A binder for this site on an ArsC family reductase has to satisfy two kinds of chemistry at once. Tryptophan, leucine and alanine offer nonpolar surface to cover, while the arginines and acidic residues among them are costly to take out of water unless they find polar partners. The binder here is a nanobody that meets the site with its three CDR loops and part of its framework.

Target sequence: MSDPAVLFGIRSCDTVRKARRWLDQRGVAYRYHDLRDDGVEPADLTAWCEALGWEALLNRRSTTWRGLTDTQRAAAGDAEGACALLRTHPTLLRRPLLAVDGRYWAGFDEAAYRSLLGQS

Starting nanobody: QVQLQESGGGLVQAGGSLRLSCKASGIPVSRNPMTWYRQAPGKERELVALINAPGSTITVDSVKGRFTISRDNVQNTVYLEMNNLKPEDTAVYYCNARDGYHDAQYWGQGTQVTVSS

Computed backbone of the complex, before any changes:
């Protein structure tokens, strides 16, 4: 028996709301994990960085990124520094992030969601 | 300017093999997720396989064990090796690149794969 899908996001994010609506409309069993309210586990960040690459996880277009100091942004020049920054600034994570049986997808894409979740 | 150019499609008998290529320019395949999608007539586009920047891959259940995604970072090209082809694999296959830095996606023109019984 496989574990249910997990959707990681921030409750106020429009793209996260869109993904949740899509999942709910299709009756997909999933657990929602709020990155701000529930935090970010170090083990999850490690798994995401190893699977997706830190460059795919870091949302440089967010207002959080633009509000960082130059020193903070410079520290995010490699996997170690980026992961450390993401741990303390979860709003820098590209969201939503879908986890299905150890497979990960950053962002919301209906075709990807259909394929990864076994929907038609 | 980013361009993706698919090739390698064609007509093949069931049980046969094809290798699709996606030559990318303007975007490095080594740093951006690359994905193969397909769309059969009258059906919605679906994800087939992807390769992430670190090299990890995902292949969907319907083609698992038959299709393999790979890449050549020097040639900046992504491949889809398709074995034991079935008539239900008949579709237009599209290459897709996701550039997270610019919040953009790019699509190729597609290449037709037709599998006869």

Residues are numbered sequentially along each chain, not by an antibody scheme. All structures and binding outcomes here are computed predictions, not measurements. Each step applies one or more swaps to the baseline, the best design so far, and is carried forward only if it improves on it.

## Step 1: Methionine at 31

The CDR1 swap p.Arg31Met is predicted to weaken binding greatly. In the baseline, Arg31 forms a salt bridge with target Glu55. Methionine is long and flexible too, but uncharged, and the variant has no reliable docked position, which suggests that the charge pair matters.

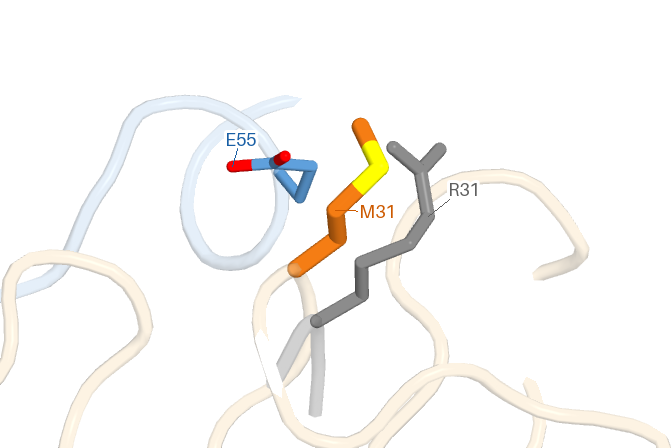
The swap p.Arg31Met beside target Glu55, with the old side chain gray, the new one orange and the target blue. Only one of the repeated predictions is pictured each time, with dashes for its possible hydrogen bonds; the description keeps to bonds found in a majority of the models.

## Step 2: Arginine at 54

In CDR2, p.Pro54Arg is predicted to destabilize the complex severely. Proline rests against target Leu52 and Gly53, where a helix gives way to a loop. The arginine variant cannot be placed with confidence, perhaps because a long, charged chain fits poorly where a compact ring sat.

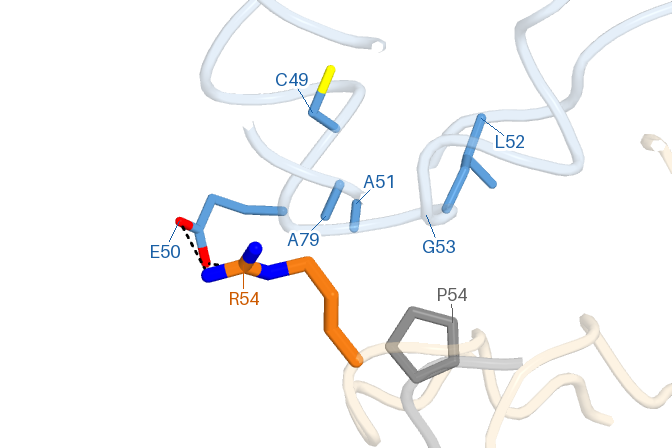
The swap p.Pro54Arg with target Cys49 through Gly53 and Ala79.

## Step 3: Aspartate at 56, isoleucine at 101

Together, p.Ser56Asp/p.Tyr101Ile are predicted to weaken binding sharply. Ser56 in CDR2 hydrogen-bonds to the backbone of target Ala51, and Tyr101 in CDR3 lies against target Arg60. No dependable arrangement emerges for the variant. The new charge, the lost aromatic ring or both could be responsible.

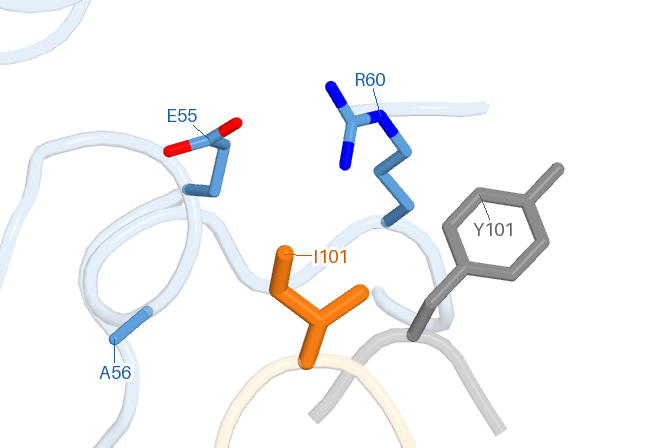
The swap p.Tyr101Ile with target Glu55, Ala56 and Arg60.

## Step 4: Alanine at 100

Adding a methyl group in CDR3, p.Gly100Ala, is predicted to strengthen binding, and this design becomes the baseline. Both residues make the same backbone hydrogen bond to target Arg94. Alanine may help by limiting the loop's flexibility and offering a little surface to nearby target Glu55 and Ala56.

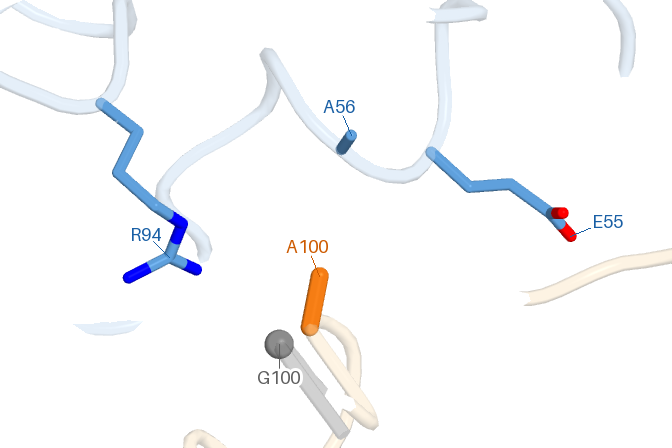
The swap p.Gly100Ala with target Glu55, Ala56 and Arg94.

## Step 5: Leucine at 31

The swap p.Arg31Leu is predicted to destabilize the complex greatly. Arg31 both touches target Glu55 and pairs with its charge, whereas leucine leaves the binding geometry uncertain. Two differently shaped nonpolar residues fare alike, so hydrophobic bulk seems no substitute for the salt bridge.

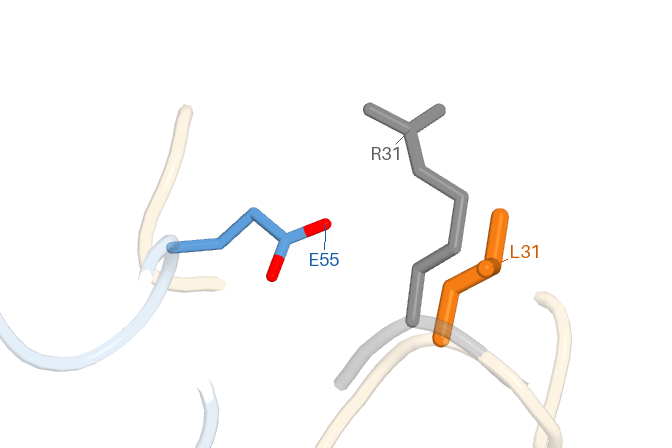
The swap p.Arg31Leu beside target Glu55.

## Step 6: Tyrosine at 102

In CDR3, p.His102Tyr is predicted to stabilize the complex and is carried forward. His102 has a backbone hydrogen bond to target Arg61, while tyrosine makes no consistent contact in this model. Elsewhere, binder Leu47 gains contact with target Leu116, and binder Asp103 loses contact with target Arg61. These shifts do not clearly explain the gain.

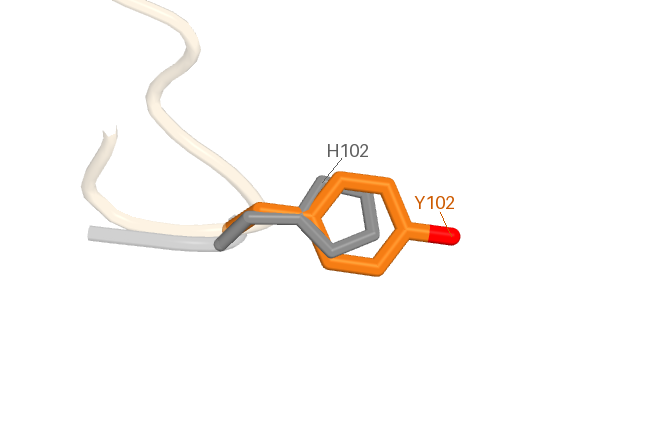
The swap p.His102Tyr, with no target residue close enough to draw.

## Step 7: Tyrosine at 105

Further along CDR3, p.Gln105Tyr is predicted to weaken binding, so glutamine stays. Neither side chain holds a steady contact with the target. However, binder Arg98 and Asp103 both approach target Arg94, and binder Ala100 loses its packing against target Ala56. That loss and repulsion between the arginines may contribute, though the link is indirect.

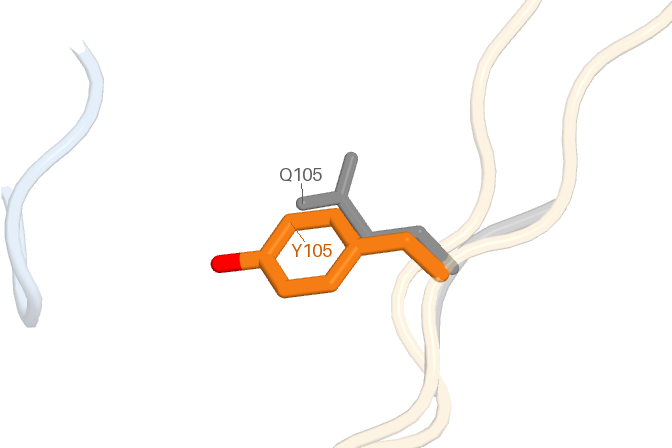
The swap p.Gln105Tyr, with no target residue within drawing range.

## Step 8: Histidine at 54

The swap p.Pro54His is predicted to weaken binding drastically. Proline's fit against target Leu52 and Gly53 gives way to a complex that cannot be modelled reliably. Histidine, like arginine, is larger and more polar than proline and releases its backbone constraint, and any of these differences could matter.

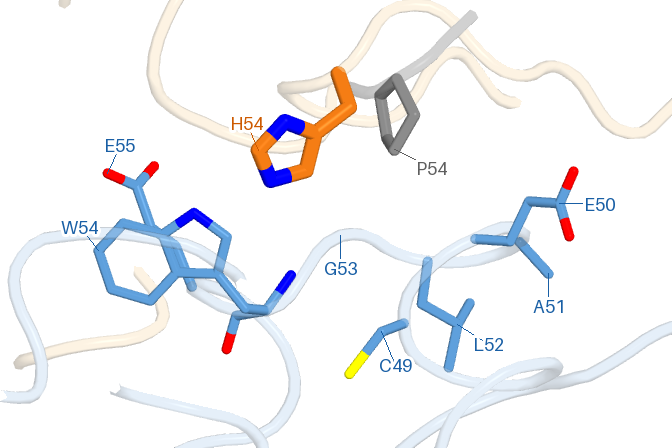
The swap p.Pro54His with target Cys49 through Glu55.

## Step 9: Phenylalanine at 50

Predicted binding is essentially unchanged by p.Leu50Phe in CDR2, and the baseline keeps leucine. Either residue lies against target Trp105, although the variant loses the contact between binder Ala100 and target Ala56. An aromatic partner for the tryptophan brings no evident advantage at this position.

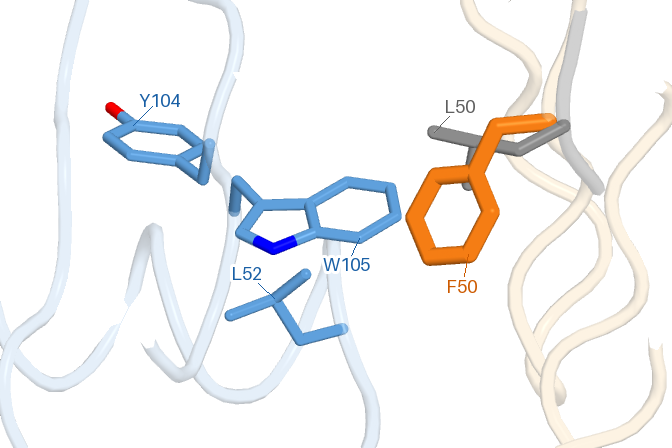
The swap p.Leu50Phe with target Leu52, Tyr104 and Trp105.

## Step 10: Glutamine at 33

The CDR1 swap p.Pro33Gln is predicted to strengthen binding and joins the baseline. Proline has no lasting contact here, but the longer glutamine reaches target Trp105, a plausible source of the gain.

Other contacts shift too. Binder Ile58 meets target Leu116, and binder Arg98 nears the like charge of target Arg94. Binder Tyr37 loses its hydrogen bond to target Asp109, and binder Leu47 its packing against target Ser115 and Leu116.

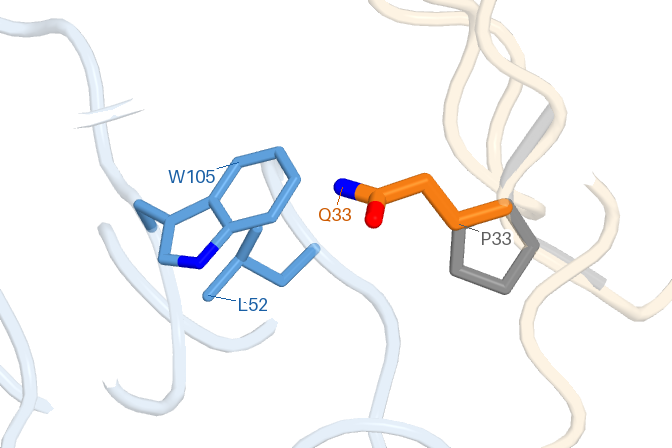
The swap p.Pro33Gln with target Leu52 and Trp105.

## Step 11: Threonine at 52

With p.Asn52Thr in CDR2, predicted stability stays about level, and asparagine is retained. Both small polar residues hydrogen-bond to the backbone of target Ala51 and touch target Ala51 and Leu52. Binder Gln33 loses contact with target Trp105 at no clear cost, a caution against explaining an outcome by one contact.

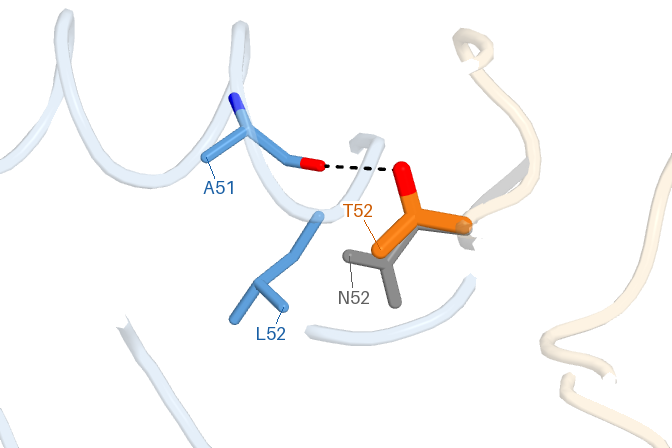
The swap p.Asn52Thr with target Ala51 and Leu52.

## Step 12: Isoleucine at 52, tryptophan at 101

The pair p.Asn52Ile/p.Tyr101Trp is predicted to destabilize the complex severely. Isoleucine has no polar side-chain group to bond with the backbone of target Ala51, and tryptophan enlarges the ring that lies against target Arg60. With two swaps and no trustworthy model of the variant, the cause remains open.

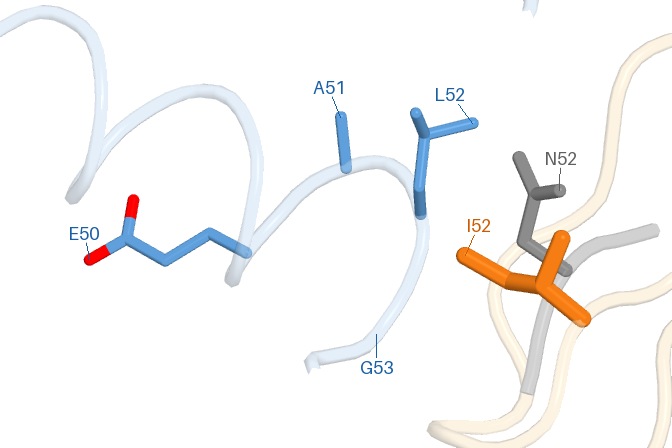
The swap p.Asn52Ile with target Glu50 through Gly53.

## Step 13: Threonine at 56, tryptophan at 105

The pair p.Ser56Thr/p.Gln105Trp is predicted to stabilize the complex, and both swaps enter the baseline. Threonine keeps serine's hydrogen bond and packing with target Ala51. Where glutamine only grazes target Asp109, the binder's new tryptophan presses against both Asp109 and the target's own Trp105. Binder Tyr37 also regains its hydrogen bond to target Asp109. The broad indole ring may fill space at the interface, but this step alone cannot divide the credit.

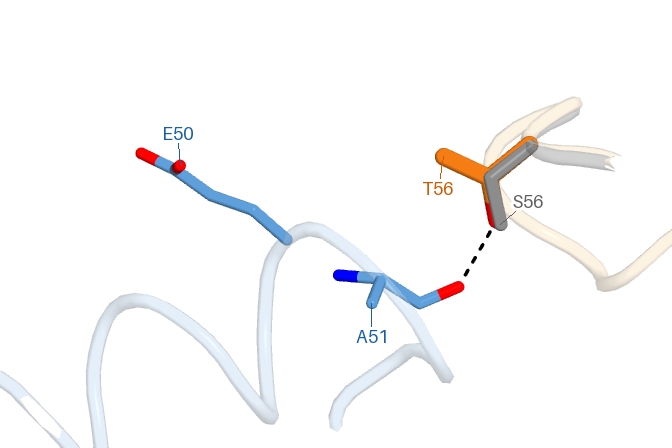
The swap p.Ser56Thr with target Glu50 and Ala51.

## Step 14: Asparagine at 54

Back in CDR2, p.Pro54Asn is predicted to weaken binding. Asparagine still touches target Gly53 and adds a hydrogen bond to the backbone of target Glu50, but gives up target Leu52. Binder Ile58 also parts from target Leu116. The penalty is milder than with arginine or histidine, consistent with a preference for something compact, ideally rigid and nonpolar.

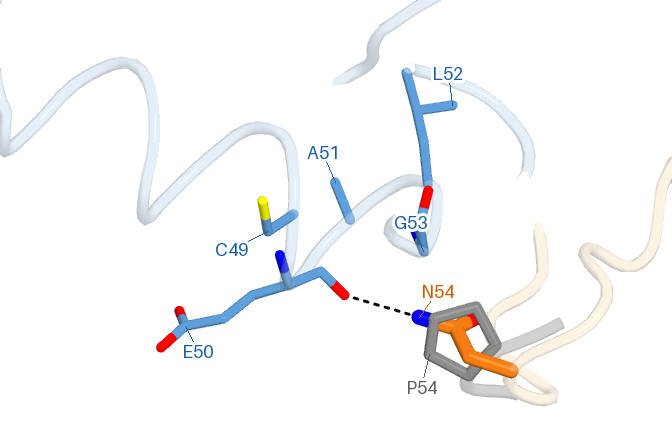
The swap p.Pro54Asn with target Cys49 through Gly53.

## Step 15: Glutamine at 99

Removing a CDR3 charge with p.Asp99Gln makes little difference to predicted binding, and the swap is not kept. Aspartate only brushes target Arg94, and glutamine finds no regular partner, while binder Tyr102 comes to rest against target Arg61. This charge appears to contribute little.

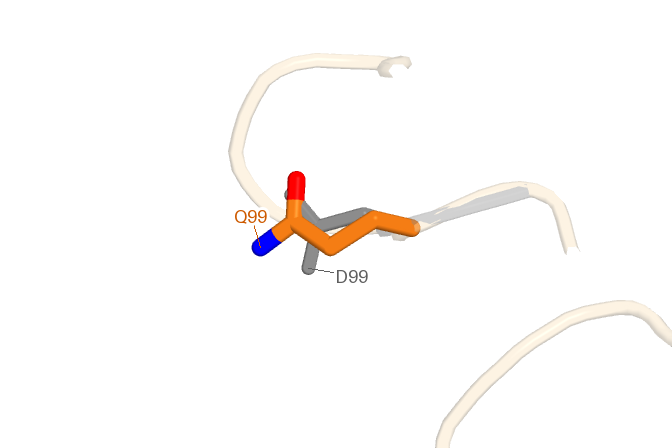
The swap p.Asp99Gln, with no target residue near enough to show.

## Step 16: Tyrosine at 52, serine at 100

The complex is predicted to be about as stable with p.Asn52Tyr/p.Ala100Ser, so the baseline stands. Tyrosine still covers target Ala51 and Leu52, but hydrogen-bonds to the backbone of target Tyr104 instead of Ala51. Serine preserves alanine's contact with target Glu55 and its backbone bond to target Arg94. Binder Ile58 loses target Leu116. Both swaps seem tolerated, although opposing effects could cancel.

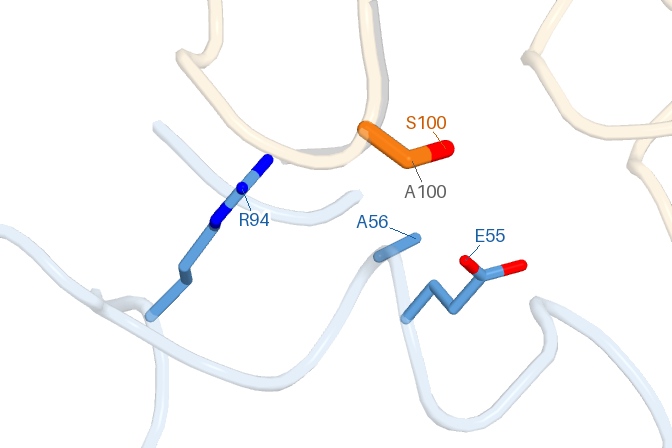
The swap p.Ala100Ser with target Glu55, Ala56 and Arg94.

## Step 17: Arginine at 100

The swap p.Ala100Arg is predicted to weaken binding greatly. Alanine sits against target Glu55 with a backbone hydrogen bond to target Arg94. Arginine could in principle pair with the glutamate, yet no convincing complex results. Crowding, or repulsion from target Arg94, is a reasonable guess.

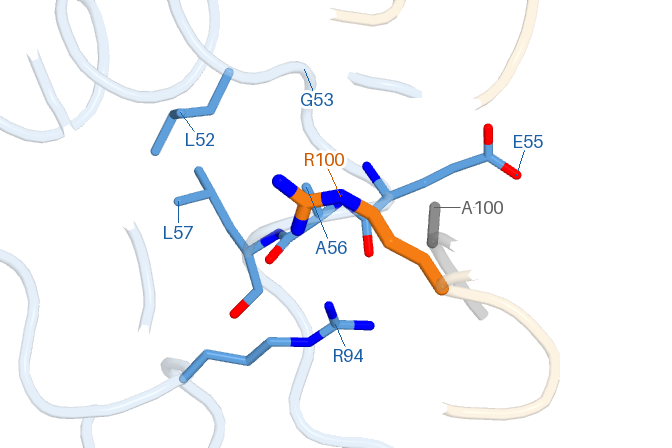
The swap p.Ala100Arg laid onto the earlier design's pose, with target residues including Glu55, Ala56 and Arg94.

## Step 18: Serine at 56

The reversal p.Thr56Ser leaves predicted binding about the same, and threonine stays. Both residues touch target Ala51 and hydrogen-bond to its backbone, so the extra methyl group seems dispensable. This variant also isolates binder Trp105, which emerges as the likely source of the gain in step 13.

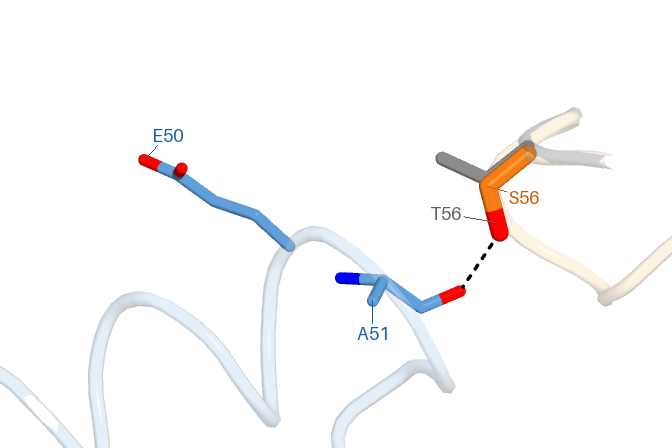
The swap p.Thr56Ser with target Glu50 and Ala51.

## Step 19: Asparagine at 50

Little change in stability is predicted for p.Leu50Asn, and leucine remains. Asparagine still contacts target Trp105, but binder Gln33 and Trp105 both lose that partner, and binder Ile58 loses target Leu116. New framework packing may compensate, with binder Tyr37 against target Asp109 and binder Leu47 against target Ser115 and Leu116.

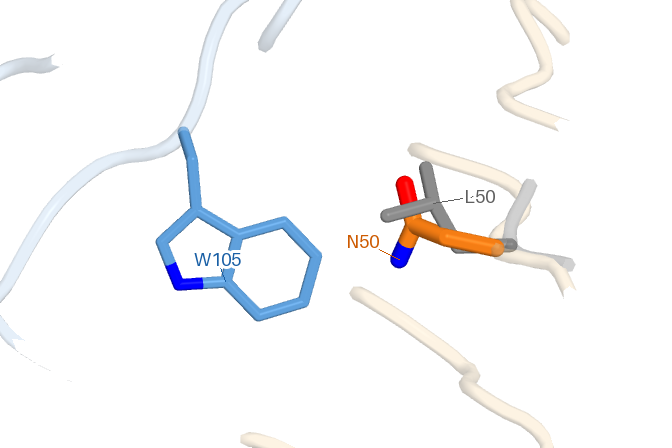
The swap p.Leu50Asn beside target Trp105.

## What the target asks of a binder

The best design is the one from step 13, carrying p.Pro33Gln/p.Ser56Thr/p.Gly100Ala/p.His102Tyr/p.Gln105Trp. It is predicted to bind far more strongly than the starting nanobody.

Final sequence: QVQLQESGGGLVQAGGSLRLSCKASGIPVSRNQMTWYRQAPGKERELVALINAPGTTITVDSVKGRFTISRDNVQNTVYLEMNNLKPEDTAVYYCNARDAYYDAWYWGQGTQVTVSS

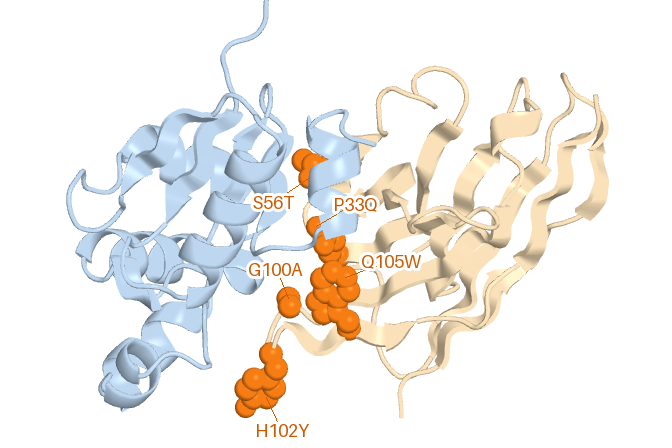
The whole final complex, with the target pale blue, the binder pale orange and the side chains that differ from the start as orange spheres.

The predictions favor a binder that surrounds target Trp105, here with Gln33, Leu47, Leu50 and its own Trp105. Binder position 50 also accepts phenylalanine or asparagine. At binder position 105 an aromatic ring alone may not suffice, since tyrosine, tried on an earlier baseline, makes no steady contact and is predicted to weaken binding.

Along target Ala51 to Glu55, the predictions favor a positive charge at binder position 31, proline at 54, a small hydroxyl-bearing residue at 56 and a small residue at 100, with alanine preferred to glycine. Binder position 52 appears to accept side chains of varied size that can hydrogen-bond to the target backbone.

Binder Tyr101, against target Arg60, is prudent to keep, although both of its replacements come paired with another swap. Tyrosine is also favored at binder position 102 for unclear reasons, as its backbone bond to target Arg61 in the final model is one that histidine makes too. Framework residues Tyr37, Glu44, Arg45, Leu47 and Val60 engage the target between Asp109 and Ser115, but no swap tests them.

The changes to avoid, according to the predictions, are nonpolar replacements for binder Arg31, larger or polar replacements for Pro54, and a long, positively charged side chain at position 100.